The target was the small subunit of exodeoxyribonuclease 7 from Idiomarina.

Target sequence: MSEQQKAPSFEQALEELESLVNELEHGELPLEKSLEKFEKAIQLARTSQQQLQQAEQKVTTLMAAQEVSADKDNGDVM

Starting binder sequence: NQAAIEADYQRKLAALKAEEAAAKAEVVREGRKTGDLVDMAKKLGIVALKIAIKILKLYPEYIIESYQNVLETMDELFGGANANHN

Co-folded model of the target and the binder:
């Protein structure tokens, strides 16, 4: 049970989000259960967004490192 | 090409926002007819979540395309300007 608390992959989080939305949309849940599912969905969306931001930062850092290397090579002409 | 990639992303994002607004308007219209405000609020939340999921799926595609475009641009520049490495 507690082992299920480790961070899911981005794809797993999206699949779980879609499952939560399907449960909410079919409207068979009482209000309290619906709010619980909605809160979980919001948390998964936030976690997924953080994962994307981390991936974007890695890409941006890699692009910046390549740009610094290219700039240094260009400056060597003088 | 990065401008085109960003414009395509913004167009798709705007379309998703328009879809959200239209879906929420329909939920409100039905909720006014039924008078079930709790059900209306739940459905509005579901619409927001559905759109958030679509945006989450759209954003990594934009990041990947932007990264690929940077690599292609740098390959074109370095393919002709790699004299610093030669």
């Amino acid at each position: 049970m507690s082992e299920q608390q480790k961070a899911p992959s981005f794809e797993q989080a999206l699949e779980e989000l879609e499952s939560l939305v399907n449960e909410l949309e079919h409207g068979e849940l009482p209000l309290e259960k619906s709010l619980e599912k909605f809160e979980k969905a919001i948390q998964l969306a936030r976690t997924s967004q953080q994962q994307l931001q981390q991936a974007e930062q890695k890409v941006t850092t890699l692009m910046a490192a390549q740009e610094v290397s290219a700039d240094k090579d260009n400056g060597d002409v003088m | 090409n990065q401008a085109a990639i960003e414009a395509d992303y913004q167009r798709k994002l705007a379309a998703l926002k328009a879809e959200e607004a239209a879906a929420k308007a329909e939920v409100v219209r039905e909720g006014r007819k039924t008078g079930d405000l709790v059900d209306m609020a739940k459905k509005l939340g579901i619409v927001a979540l559905k759109i958030a999921i679509k945006i989450l799926k759209l954003y990594p595609e934009y990041i990947i395309e932007s990264y690929q475009n940077v690599l292609e641009t740098m390959d074109e520049l370095f393919g002709g300007a790699n004299a610093n490495h030669n």

All structures and effects on binding described here were computed, and none was measured.

The first variant, N84S, altered an asparagine near the binder's C-terminus that made no lasting contact with the target. Predicted binding was unchanged, and the starting sequence remained the working design. Ser84 likewise stayed clear of the target, which probably explained why exchanging these polar side chains mattered so little.

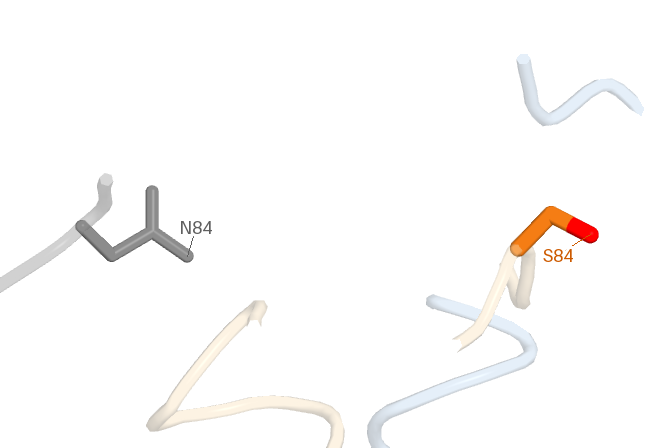
N84S, with the old binder laid onto the new pose, the old side chain gray and the new one orange; target residues, blue in close-ups, are too distant to be drawn here. The close-ups each come from a single predicted structure, whose polar contacts are dashed; the description keeps to bonds found in a majority of the models.

I53W replaced an isoleucine in the binder's second helix that lay against target Leu17, Glu18 and Val21. The variant was expected to be a weaker binder and was set aside. Trp53 could not be placed reliably, so its contacts were unknown, but the indole ring may have been too large for the space that isoleucine filled.

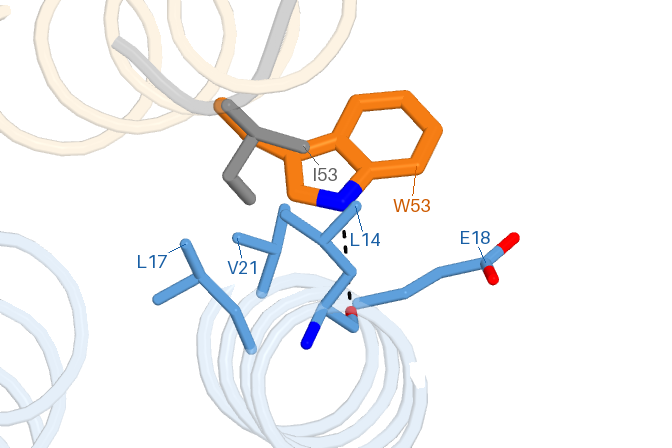
I53W with target Leu14, Leu17, Glu18 and Val21.

Further along that helix, M74F put an aromatic ring in place of a methionine with no consistent target partner. The variant scored about level with the working design and was not kept. Phe74 did reach target Gln66, but a ring resting on a polar side chain presumably buried too little nonpolar surface to help.

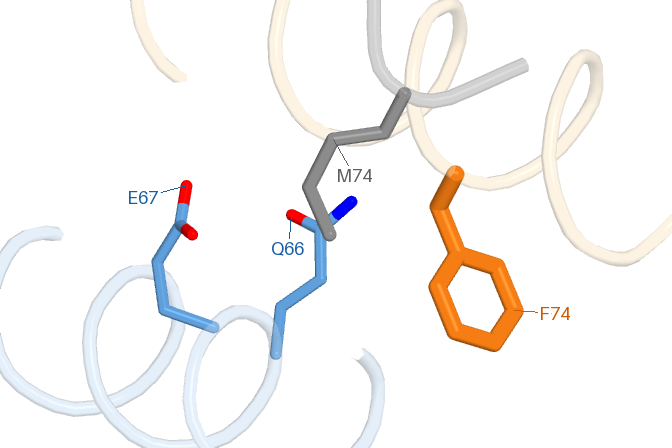
M74F beside target Gln66 and Glu67.

V38I/L49Q changed binder Val38, which touched target Leu31, and binder Leu49, which sat against target Val21, Phe38 and Ala41. Predicted binding was reduced, and the pair was discarded. Neither new side chain had a dependable modelled position. A polar amide facing a hydrophobic patch would give up water without finding good hydrogen-bond partners, making Gln49 a plausible cause, although Ile38 could also have contributed.

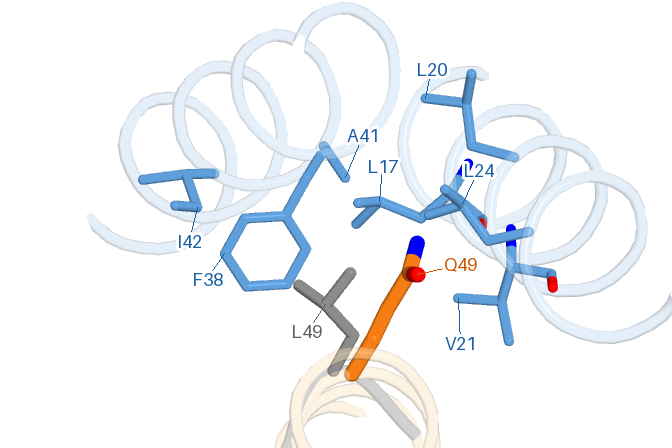
L49Q, laid onto the earlier design's pose, among target residues including Val21, Leu24, Phe38 and Ala41.

L49R altered only the leucine facing target Val21, Phe38 and Ala41. This change was predicted to destabilize the complex, so Leu49 stayed. The placement of the arginine was uncertain, but the result fitted the same inference as for glutamine: this nonpolar part of the target offered little compensation for burying a polar or charged group.

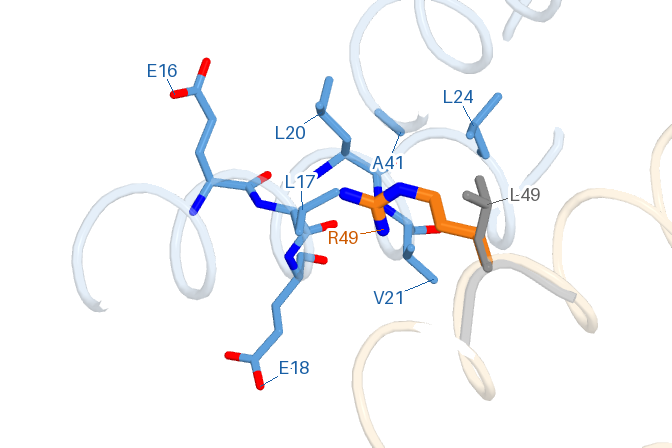
L49R, laid onto the earlier design's pose, with target residues including Leu17, Leu20, Val21 and Ala41.

K42F replaced a binder lysine that only grazed target Leu24, Glu28, Leu29 and Ser34. Expected affinity stayed about the same, and the lysine was retained. Phe42 settled more closely against target Leu24 and Ser34, but any benefit from that packing may have been offset by removing a positive charge near target Glu28.

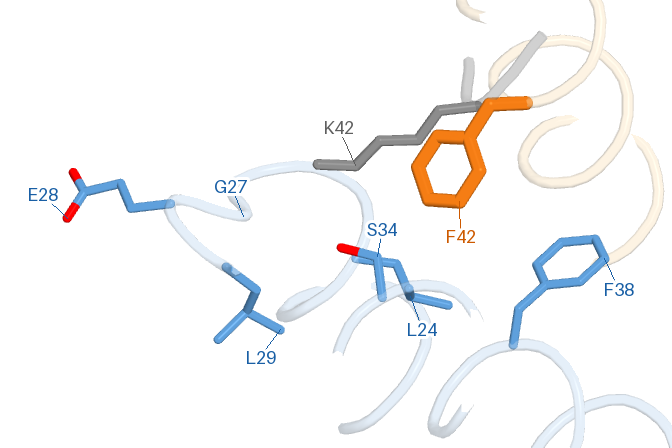
K42F with nearby target residues, including Leu24, Glu28, Ser34 and Phe38.

H85K changed a histidine at the binder's C-terminal end that had no persistent contact with the target. It left predicted binding essentially unaltered and was not adopted. Lys85 found no partner either. Elsewhere, binder Lys57 gained contact with target Leu14 while binder Ile53 lost contact with target Val21, shifts with no evident net effect.

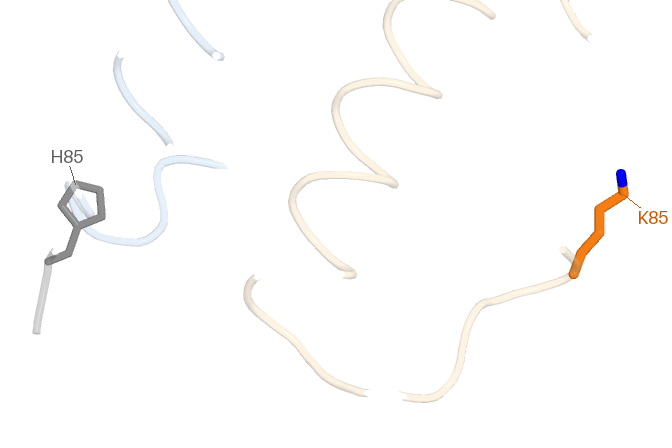
H85K, with the old binder laid onto the new pose and no target residue near enough to draw.

Y59K/T73K introduced two lysines into the second helix. Binder Tyr59 had rested on target Leu52 and hydrogen-bonded to Glu56, whereas binder Thr73 had no regular partner. The variant was expected to be a much stronger binder and became the working design. Lys59 kept the contact with target Leu52 and formed a salt bridge with Glu56, and Lys73 lay against target Gln66. Binder Lys42 and Ile46 also gained contact with target Phe38. Lysine plausibly suited position 59 because its methylene chain could cover the leucine while its amine met the carboxylate, but the gain could not be apportioned between the two changes.

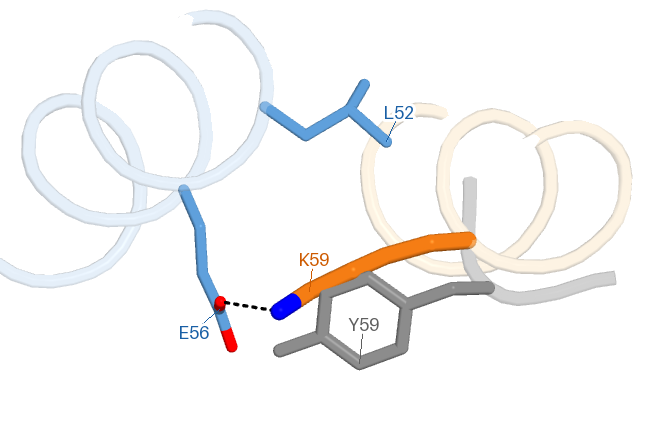
Y59K with target Leu52 and Glu56.

On this new background, K73I replaced the lysine lying against target Gln66. The variant scored below the working design, which kept Lys73. Ile73 only brushed the glutamine, and binder Gln2 lost its contact with target Met63. A long, flexible side chain with a polar tip seemed better able to reach this partner than a short, branched one.

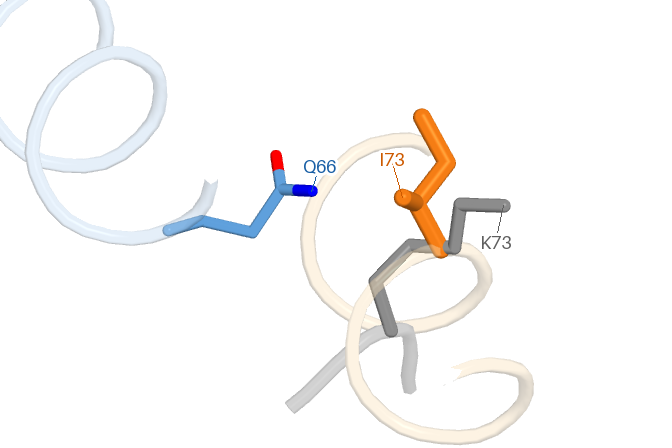
K73I next to target Gln66.

K59R preserved the charge of the binder residue that touched target Leu52 and paired with Glu56. The change was expected to reduce affinity and was rejected. Arg59 made both the same packing contact and the same salt bridge, so the contacts did not explain the loss. Positive charge alone was apparently not sufficient at this position.

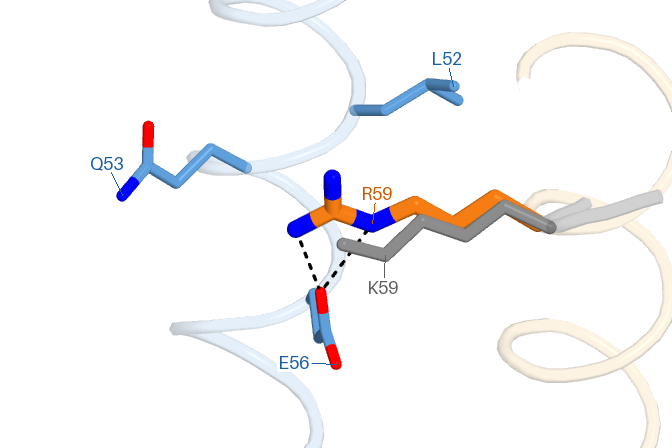
K59R with target Leu52, Gln53 and Glu56.

V38L/L56A enlarged binder Val38, by now only at the edge of target Leu31, and shortened binder Leu56, which nestled among target Phe10, Leu14, Ala45, Ser48 and Gln49. Predicted binding was greatly reduced, and neither change was kept. Leu38 made closer contact with target Leu31, but Ala56 merely skimmed target Phe10, Leu14 and Leu52. Vacating this largely hydrophobic pocket was the likelier cause, though the two changes were not tested separately.

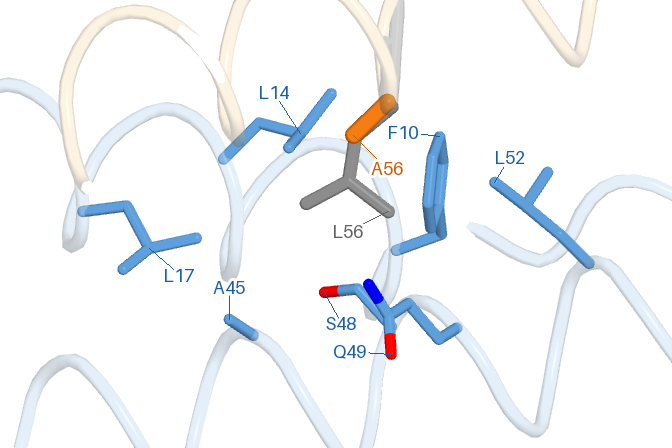
L56A amid target residues including Phe10, Leu14, Ala45, Ser48 and Leu52.

L77I exchanged a binder leucine lying on target Gln66 and Ala70 for its isomer. There was no appreciable difference in predicted binding, and Leu77 remained. Ile77 held on to target Ala70 but not Gln66, suggesting that the exact fit at this end of the interface was of minor importance.

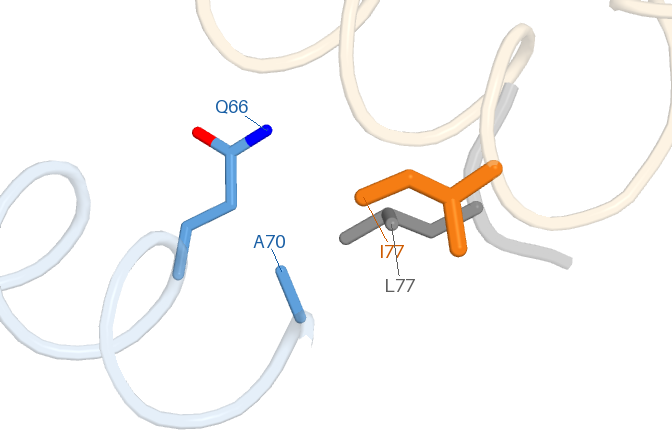
L77I with target Gln66 and Ala70.

K42R/L56Y changed binder Lys42, which now hydrogen-bonded to the backbone of target Leu24 and touched Phe38, together with binder Leu56 in its pocket of target Phe10, Leu14, Ala45, Ser48 and Gln49. The pair was predicted to destabilize the complex severely and was dropped. Arg42 reproduced the lysine's contacts, although binder Ile46 lost target Phe38. Tyr56 retained target Leu14, Ala45 and Ser48, reached Leu52 and hydrogen-bonded to the Ala45 backbone, but lost Phe10 and Gln49. The larger, more polar ring may have fitted the pocket poorly, yet the arginine could not be excluded as a cause.

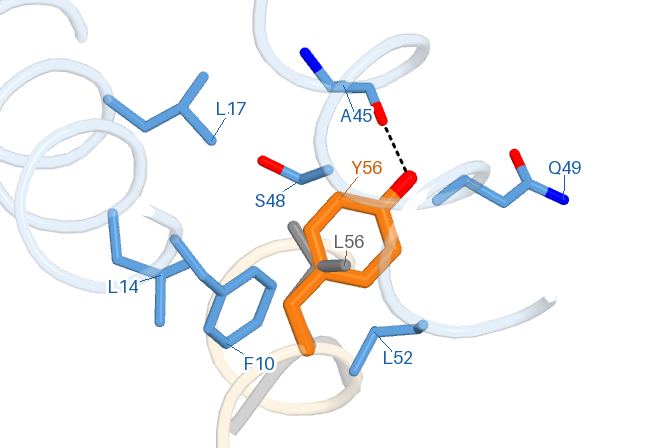
L56Y with target residues including Phe10, Leu14, Ala45, Gln49 and Leu52.

K42R/Y62L again replaced the lysine that met target Leu24 and Phe38, this time along with binder Tyr62, which lightly touched target Glu56. The variant scored far below the working design and was not carried forward. Arg42 stayed on target Phe38 but hydrogen-bonded to Ser34 and the Leu29 backbone in place of Leu24, while Leu62 had no stable target contact. That both variants containing Arg42 fared so poorly cast suspicion on it, but each carried another change that might have been responsible.

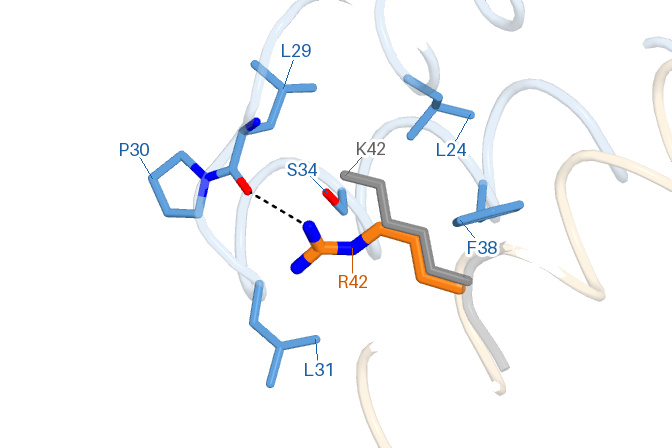
K42R with target residues including Leu24, Leu29, Ser34 and Phe38.

Q10L/M74L placed leucines at binder Gln10, a first-helix residue without a steady target partner, and at binder Met74, which just reached target Gln66. Predicted binding was unchanged, as was the working design. Leu10 did not engage the target, Leu74 leaned on target Gln66, and binder Lys42 lost its hydrogen bond to the target Leu24 backbone. As with phenylalanine earlier, closer nonpolar contact from position 74 appeared to offer little.

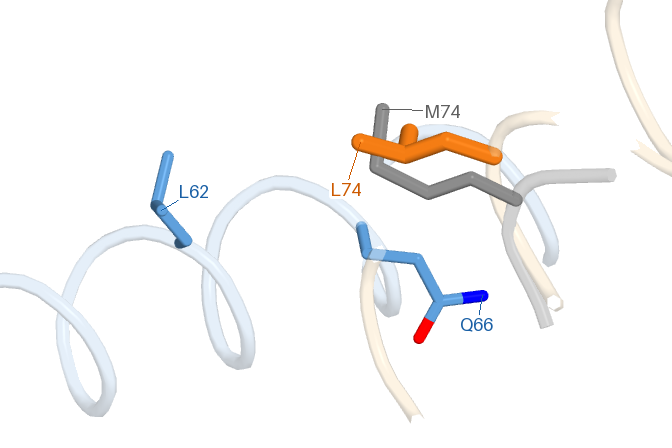
M74L beside target Leu62 and Gln66.

I46R/L49V altered neighbours on one face of the second helix: Ile46, which covered target Leu24, Glu25 and Phe38, and Leu49, which met target Val21, Phe38 and Ala41. This variant was expected to be a much weaker binder and was discarded. Neither replacement could be positioned with confidence. Although arginine might in principle pair with target Glu25, adding a charge while trimming the adjacent leucine probably disrupted the hydrophobic packing around target Phe38.

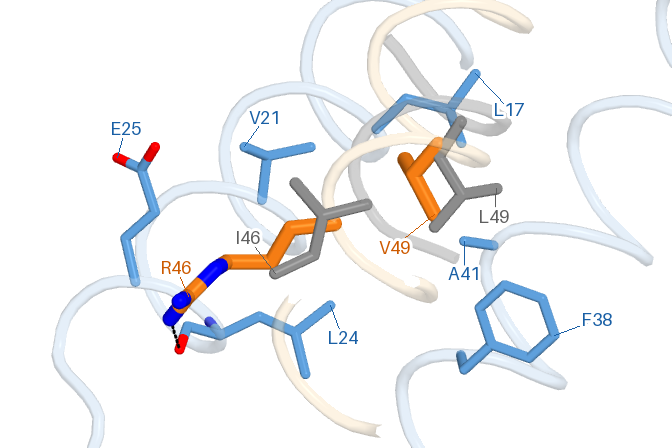
I46R/L49V with target residues including Val21, Leu24, Glu25, Phe38 and Ala41.

P60A replaced a proline within the second helix that contacted target Phe10 and Leu52. The change was expected to enhance affinity and joined Y59K/T73K in the working design. Ala60 itself touched only target Phe10, but binder Leu56 now reached target Leu52, and binder Lys57 reached target Leu14. Proline lacks the amide hydrogen needed for regular helical hydrogen bonding, so alanine may have relaxed the helix and let neighbouring side chains seat more fully.

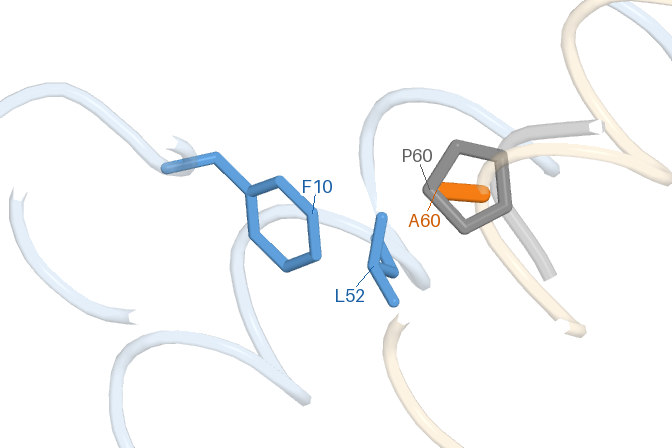
P60A with target Phe10 and Leu52.

G45L/I63M added a side chain at binder Gly45, which scarcely met target Phe38, and replaced binder Ile63, which rested on target Leu52, Ala55 and Glu56. Predicted binding was sharply reduced, and both changes were rejected. Leu45 pressed against target Phe38, while Met63 of the binder kept target Glu56 but traded Leu52 and Ala55 for Val59. Binder Lys42 lost its hydrogen bond to target Leu24, and binder Val70 lost contact with target Leu62. Losses so far apart suggested that the helix had shifted, whether through added bulk at position 45, altered shape at 63, or both.

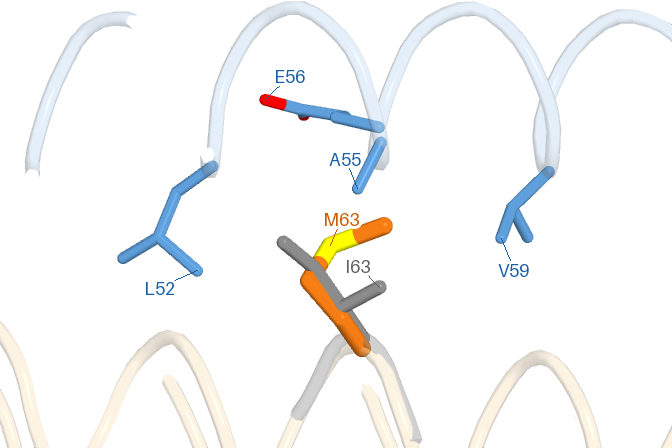
I63M with target Leu52, Ala55, Glu56 and Val59.

The best design overall therefore carried Y59K/P60A/T73K. It scored far above the starting binder, and its interface was predicted with confidence.

Final binder sequence: NQAAIEADYQRKLAALKAEEAAAKAEVVREGRKTGDLVDMAKKLGIVALKIAIKILKLKAEYIIESYQNVLEKMDELFGGANANHN

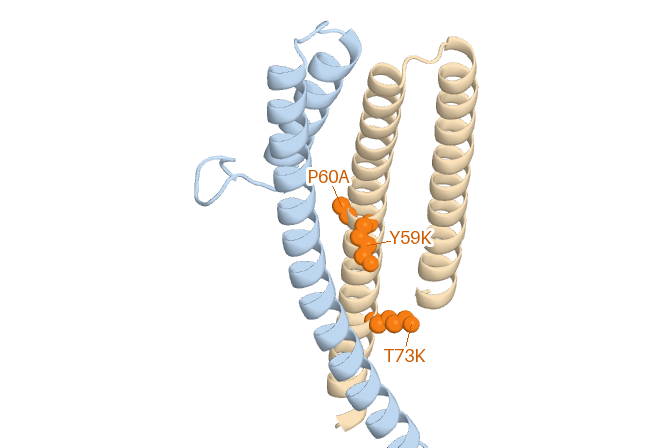
The whole final complex, with the target pale blue, the binder pale orange and the side chains that differ from the start as orange spheres.

Taken together, the predictions favored a long binder helix presenting a stripe of aliphatic side chains to the target. Binder Ile46 and Leu49 covered the patch around target Val21, Leu24 and Phe38, binder Ile53 lay on target Leu17 and Glu18, and binder Leu56 filled the pocket bounded by target Phe10, Leu14, Ala45 and Leu52. Medium-sized hydrophobic residues appeared to suit these sites, since every variant that made them polar, charged, smaller or aromatic scored lower, though often with a second change present. Binder Ile63, Tyr67 and Val70 continued the stripe from target Leu52 to Met63, with the tyrosine and valine left untested.

Along the edge of this stripe, the predictions favored lysine at binder position 59, facing target Glu56, and at 73, facing target Gln66; arginine at the former and isoleucine at the latter were poorer substitutes. Binder Lys50 and Lys57, never varied, supplied further salt bridges to target Glu25 and Glu18. Within the helix, alanine was preferred to proline at position 60. Arginine at 42, leucine at 45 or 62 and methionine at 63 warranted caution, having appeared only in double variants with much weaker predicted binding. Changes at the binder's C-terminal tip, and exchanges among hydrophobic residues at 74 and 77, offered no predicted advantage.